Q: How does a nanobody grip a patch where oily side chains sit among charged ones? The target is a bacterial four helix bundle protein, and the site spans helices and loops.

Target sequence: MGNFKDLKAWQHARKLAILSKGAIACLPESERYALADQWRRAAYSVALNIAEGASRRGIKDFRKYLDIARSSLHEVEAILDLVAALDYFRPEDLAQIHAVRQECARTVYGLLRRLPDGPRQPGR

Starting nanobody: QVQLQESGGGLVEAGGSLRLSCLGSGLTFGVNAMGWFRQAPGKEREFVASIRRLSGSTNYADSVKGRFTISRDNAKNTVYLQMSSLKPEDTAVYYCAGLSGRRWSVWGQGTQVTVSS

Backbone model:
Amino acid sequence: MGNFKDLKAWQHARKLAILSKGAIACLPESERYALADQWRRAAYSVALNIAEGASRRGIKDFRKYLDIARSSLHEVEAILDLVAALDYFRPEDLAQIHAVRQECARTVYGLLRRLPDGPRQPGR
Amino acid sequence: QVQLQESGGGLVEAGGSLRLSCLGSGLTFGVNAMGWFRQAPGKEREFVASIRRLSGSTNYADSVKGRFTISRDNAKNTVYLQMSSLKPEDTAVYYCAGLSGRRWSVWGQGTQVTVSS
């Protein structure tokens, strides 16, 4: 487990959080304490859970936090679909966020695939 | 509270150029595009150009395409309108505006552009 900042998954998650901050600021005022809060929490959760998992000693813990990050990435995907459906953004506004989210998801999946299954032997 | 401050207006000869600036200090939540409008004496305010905050995608009124360019400097919270090949019919008060939701609801005070023939 080395420094979490060296993980591509974390680097993508950091970028996702930064891009999300900018997009959240473009939401209508009516969403400031509603969808904006949910989006912010989901985007931060991705990065923070990757970092938390990477600082833990056990593989079970790292897998646990990567699963939480993956769930948060699905939540971000749902939010991106929702804000487009609500006409808050044009497709081009969200293109970069979608791309970064997908890269983050791919690299989180790559980490999960590489983790051993713990005490079991069938694919270690 | 969003405050828009235009500058760069003035008197210019036909065929000349002018760059308008719009400082959007305090522009934070709720604005998803910036734009320029103009109003000539006795006429309704009309759209000139816009730029989306996230994508940078631009849009122009037909009457200014090829002559005007909207741009932004996000580090300075400033939007620019570069006007070239100016004509007397471009004479107007130019307003900077912010798009909130689907409405242009944040406005500057305007800057006068006068194009002499």

A: It has to cover the nonpolar surface while accommodating the charges. Every structure and binding outcome here is predicted, and none is measured. Numbering runs sequentially along each chain, without an antibody scheme. Each candidate is compared with its parent, the best design so far.

Q: Does changing the binder's Phe29 to Trp, in CDR1, give a better predicted binder?

A: No, they are about on par, so the parent stays. Phe29 lies against the target's Ile24, Ala25, Leu27, Glu29 and Arg32. Trp gives up the first two and reaches Ala36, while the binder's Ser55 loses its hydrogen bond to target Asp93. The larger ring seems tolerated without net gain.

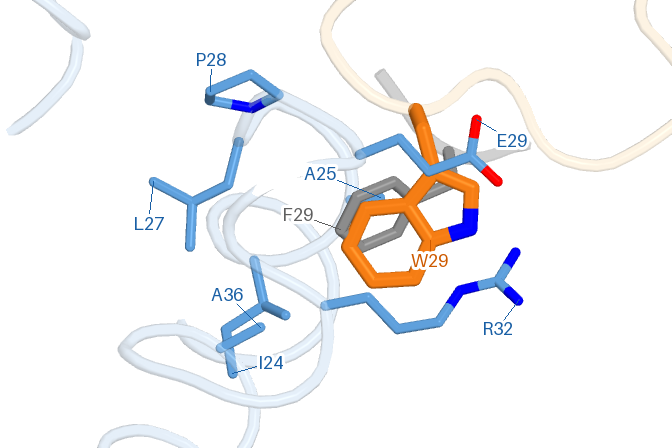
Phe29 to Trp near target Leu27, Glu29 and Arg32, with the old side chain gray, the new one orange and target residues blue. In every panel, a dashed line is a polar contact in that particular model; only those that persist from model to model count as bonds in the text.

Q: True or false: Leu54 to Thr with Ser55 to Arg, in CDR2, changes predicted binding very little.

A: False; it deteriorates sharply, and no reliable pose emerges. In the parent, Leu54 contacts the target's Ala23, Cys26, Phe89 and Asp93, and Ser55 sits against Glu92. Lost nonpolar surface or added bulk could be responsible.

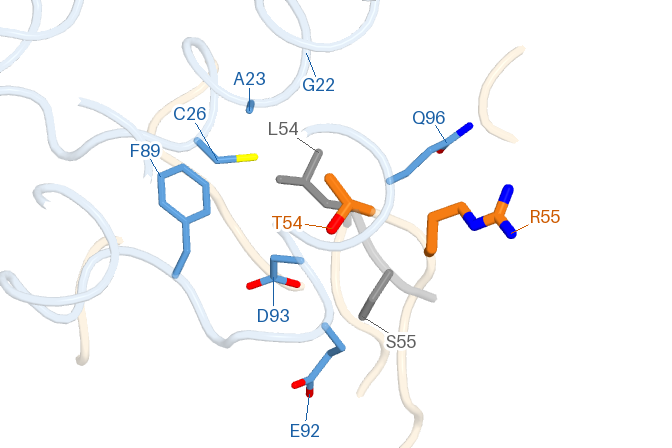
Leu54 to Thr and Ser55 to Arg, overlaid on the parent's pose near target Phe89, Glu92 and Asp93.

Q: Is Phe29 to Asn with Leu54 to Ile likely to make the binder stickier?

A: No, likely far less sticky. The model cannot place it confidently. Both of the binder's main hydrophobic contacts change at once, so neither mutation can be singled out.

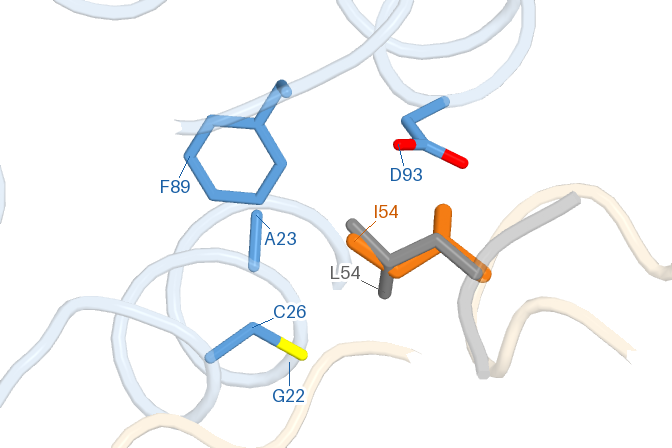
Leu54 to Ile near target Ala23, Cys26 and Phe89.

Q: Is Thr28 to Asn in CDR1, with Leu99 to Lys in CDR3, predicted to bind better?

A: Yes, and both mutations carry forward. Position 28 only grazes target Ala25 before and after, and position 99 has no lasting target contact, so their contacts don't explain the gain.

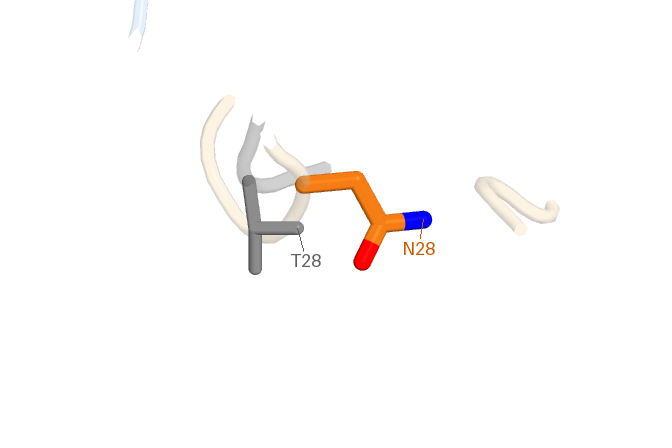
Thr28 to Asn, with no target residue near enough to draw.

Q: True or false: Ser55 to Glu barely alters predicted binding.

A: False; it falls steeply, with no dependable pose. Ser55 hydrogen bonds to target Asp93 beside Glu92, so a longer, negative side chain probably meets crowding and repulsion.

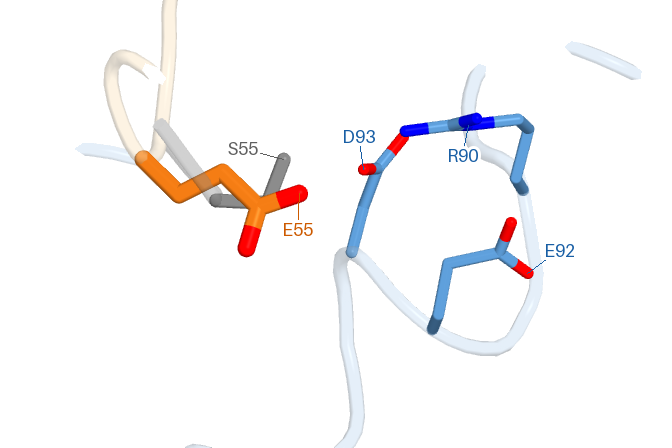
Ser55 to Glu near target Arg90, Glu92 and Asp93.

Q: Is Arg102 to Glu, in CDR3, likely to add stickiness?

A: No, much weaker binding is expected. In this parent, Arg102 forms a salt bridge with target Asp87. Glu makes no stable contact, plausibly because the charges now repel.

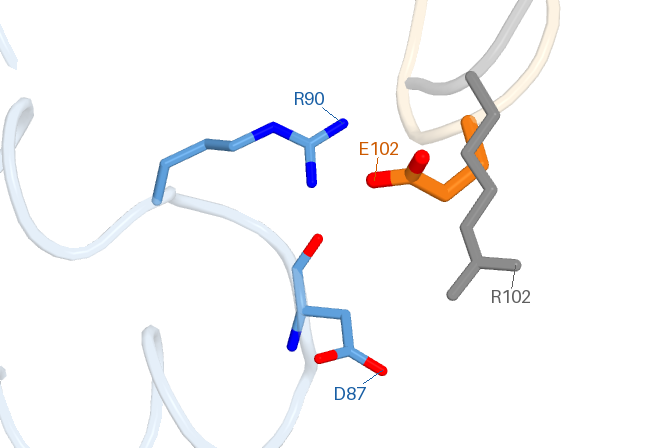
Arg102 to Glu near target Asp87 and Arg90.

Q: Does Leu54 to Ile with Arg102 to Lys make a better predicted binder?

A: No, a far poorer one, without a trustworthy pose. Ile preserves the oiliness that faces target Phe89, and Lys the charge that faces Asp87, but both change shape. Either could account for the loss.

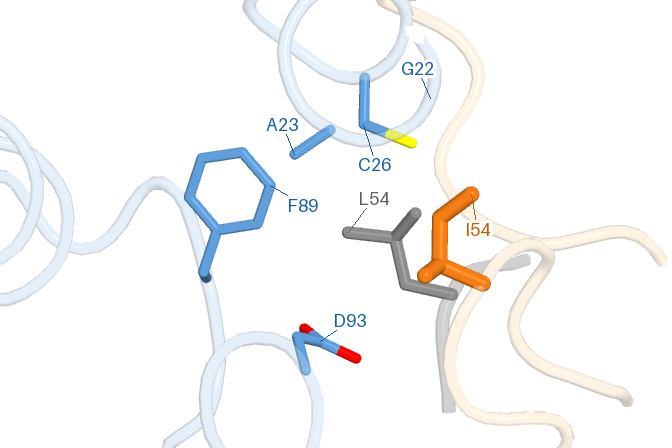
Leu54 to Ile, overlaid on the parent's pose near target Ala23 and Phe89.

Q: True or false: Arg53 to Leu, in CDR2, has little effect on predicted binding.

A: False; it improves, and this becomes the parent. Arg53 rests on target Cys26, whereas Leu makes no persistent contact. Removing a charge beside a nonpolar patch may help, but the contacts alone don't account for it.

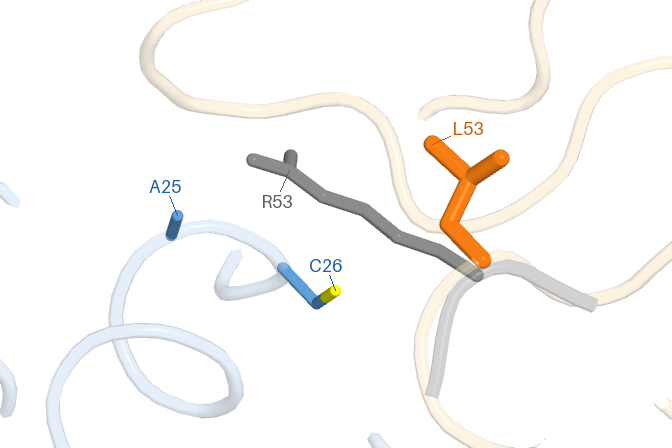
Arg53 to Leu near target Ala25 and Cys26.

Q: Is Ser55 to Asn likely to make it stickier?

A: No, likely less sticky. Asn keeps the hydrogen bond to target Asp93 but loses the contact with Glu92, and the neighbouring Leu54 leaves target Gly22. Serine's small size seems to matter too.

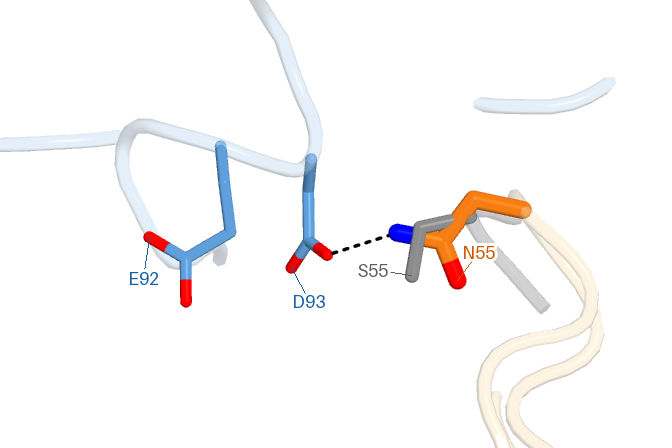
Ser55 to Asn near target Glu92 and Asp93.

Q: Is Phe29 to Trp with Arg102 to Ile a better binder in the model?

A: No, it is much poorer. Trp keeps most of the ring's contacts, losing target Leu27, while Ile only brushes Asp87 and cannot form a salt bridge. Trp alone is neutral in an earlier parent, which points toward position 102 without proving it.

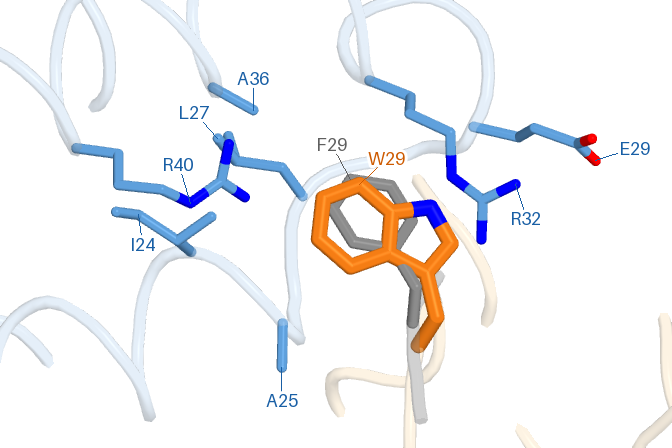
Phe29 to Trp near target Ile24, Arg32 and Ala36.

Q: True or false: Leu54 to Ile alone changes predicted binding very little.

A: False; it deteriorates greatly. Ile still meets the target's Ala23, Phe89 and Asp93, trading Gly22 for Cys26. That swap hardly explains so large a loss, though branching next to the backbone may fit poorly. This mutation could suffice to explain both earlier pairs containing it.

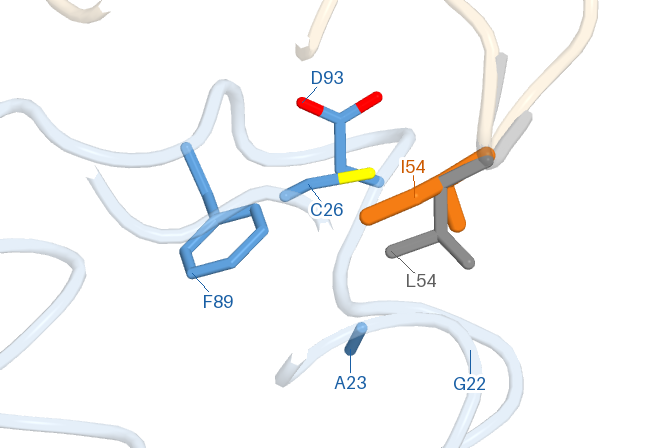
Leu54 to Ile near target Gly22, Cys26 and Phe89.

Q: Is Leu54 to Trp likely to be stickier?

A: No, likely far less sticky, and its placement is uncertain. The space between target Gly22, Ala23 and Phe89 is probably too tight for the double ring.

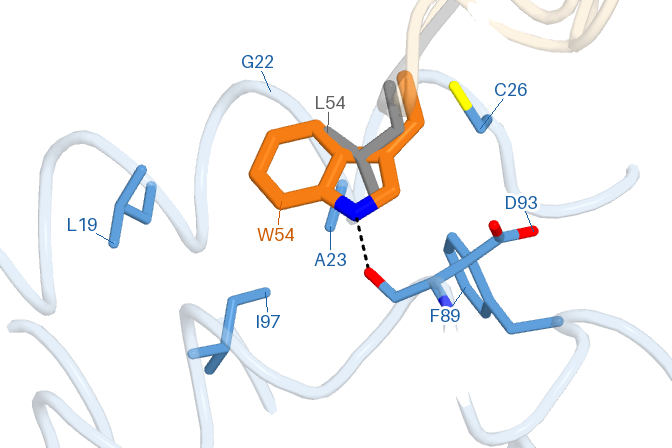
Leu54 to Trp near target Gly22, Ala23 and Phe89.

Q: Does Gly30 to Asp with Arg52 to Lys give a better predicted binder?

A: No, a much poorer one, with no convincing pose. The parent's Gly30 makes a backbone hydrogen bond with target Ala25, while Arg52 lies against Arg90 and forms a salt bridge with Asp93. Asp may strain the backbone, or Lys may miss arginine's flat charged tip; the pair leaves this open.

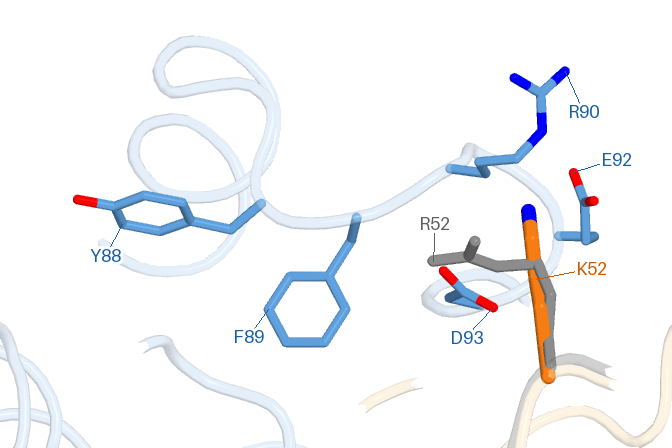
Arg52 to Lys, overlaid on the parent's pose near target Arg90 and Asp93.

Q: True or false: Val31 to Leu, in CDR1, leaves predicted binding much the same.

A: False; it declines. Both side chains merely skim target Ala25 and Cys26. The binder's Ser57 gains a hydrogen bond to target Glu92, but its Asn32 loses Cys26, suggesting an unhelpful shift in the loops.

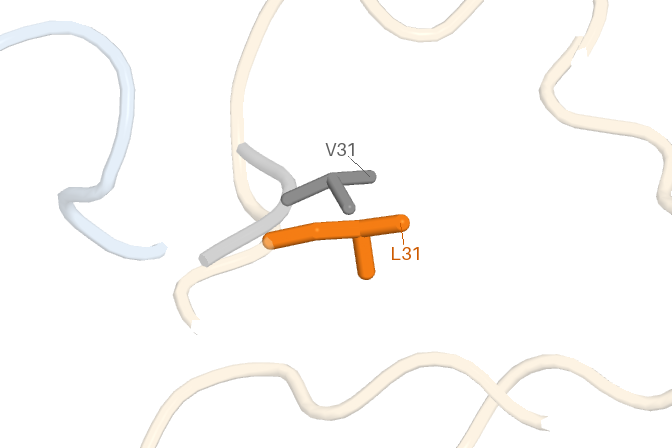
Val31 to Leu, with no target residue near enough to draw.

Q: Is Phe29 to Asp likely to increase stickiness?

A: No, a large drop is predicted. The ring's packing from target Ile24 to Ala36 disappears, and a negative charge lands near target Glu29. Both probably contribute.

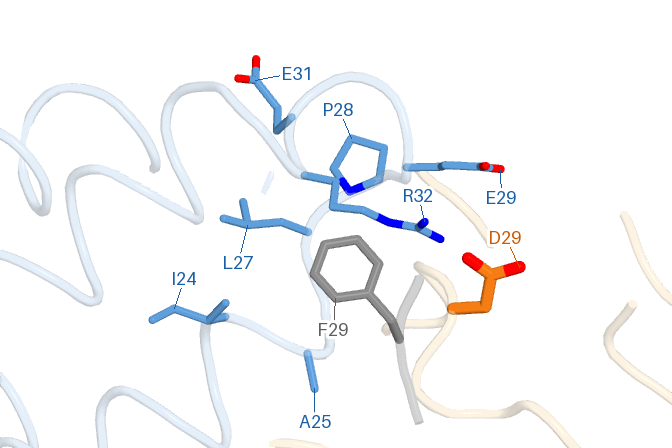
Phe29 to Asp near target Leu27, Glu29 and Arg32.

Q: Is Asn32 to Pro, in CDR1, expected to bind better?

A: No, it is a poorer binder in the prediction. Position 32 trades target Cys26 for Phe89, while the binder's Phe29 loses target Glu29 and Ser55 loses its hydrogen bond. Proline's rigid backbone may displace these neighbours.

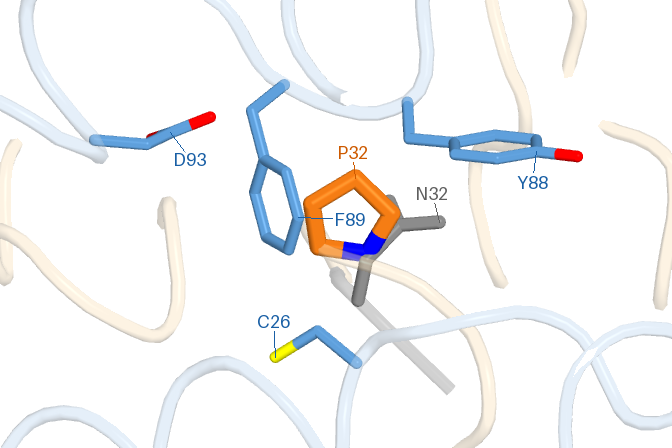
Asn32 to Pro near target Cys26 and Phe89.

Q: True or false: Phe29 to Val makes little difference to predicted binding.

A: False; it weakens drastically. Val only grazes target Ala25. Being nonpolar is apparently insufficient without a ring's reach and breadth.

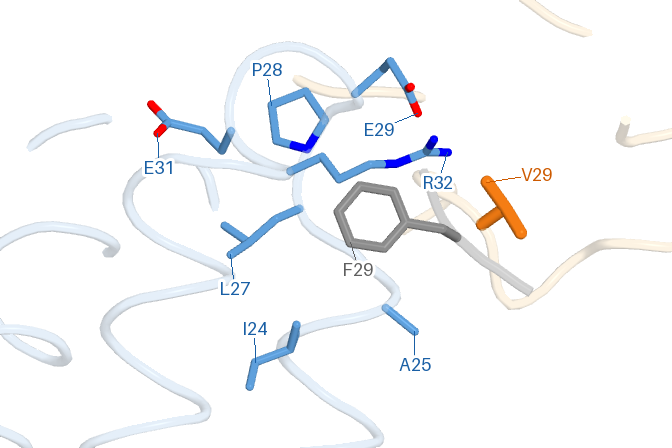
Phe29 to Val near target Ile24, Ala25 and Leu27.

Q: Which design is best overall?

A: The one carrying Thr28 to Asn, Arg53 to Leu and Leu99 to Lys. It is predicted to bind far better than the starting nanobody, with moderate confidence in its interface.

Final sequence: QVQLQESGGGLVEAGGSLRLSCLGSGLNFGVNAMGWFRQAPGKEREFVASIRLLSGSTNYADSVKGRFTISRDNAKNTVYLQMSSLKPEDTAVYYCAGKSGRRWSVWGQGTQVTVSS

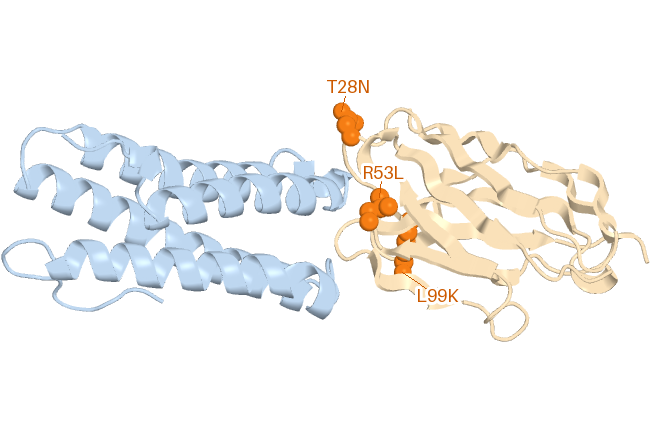
The final complex, with the target pale blue, the binder pale orange and the side chains that differ from the start as orange spheres.

Q: What does this target want from a binder?

A: The predictions favor a large aromatic at binder position 29, covering the target's surface around Ile24, Leu27 and Arg32, and specifically leucine at 54, against Gly22, Ala23 and Phe89. They favor a small serine at 55 for target Asp93 and a positive arginine at 102 for target Asp87. The binder's Gly30 and Arg52 add a backbone hydrogen bond and a salt bridge, though their separate importance is untested. The gains come from peripheral positions, for unclear reasons.

The predictions argue against shrinking position 29, reshaping 54, enlarging 31 or 55, putting proline at 32, and placing acidic side chains opposite the target's Glu29, Asp87, Glu92 or Asp93.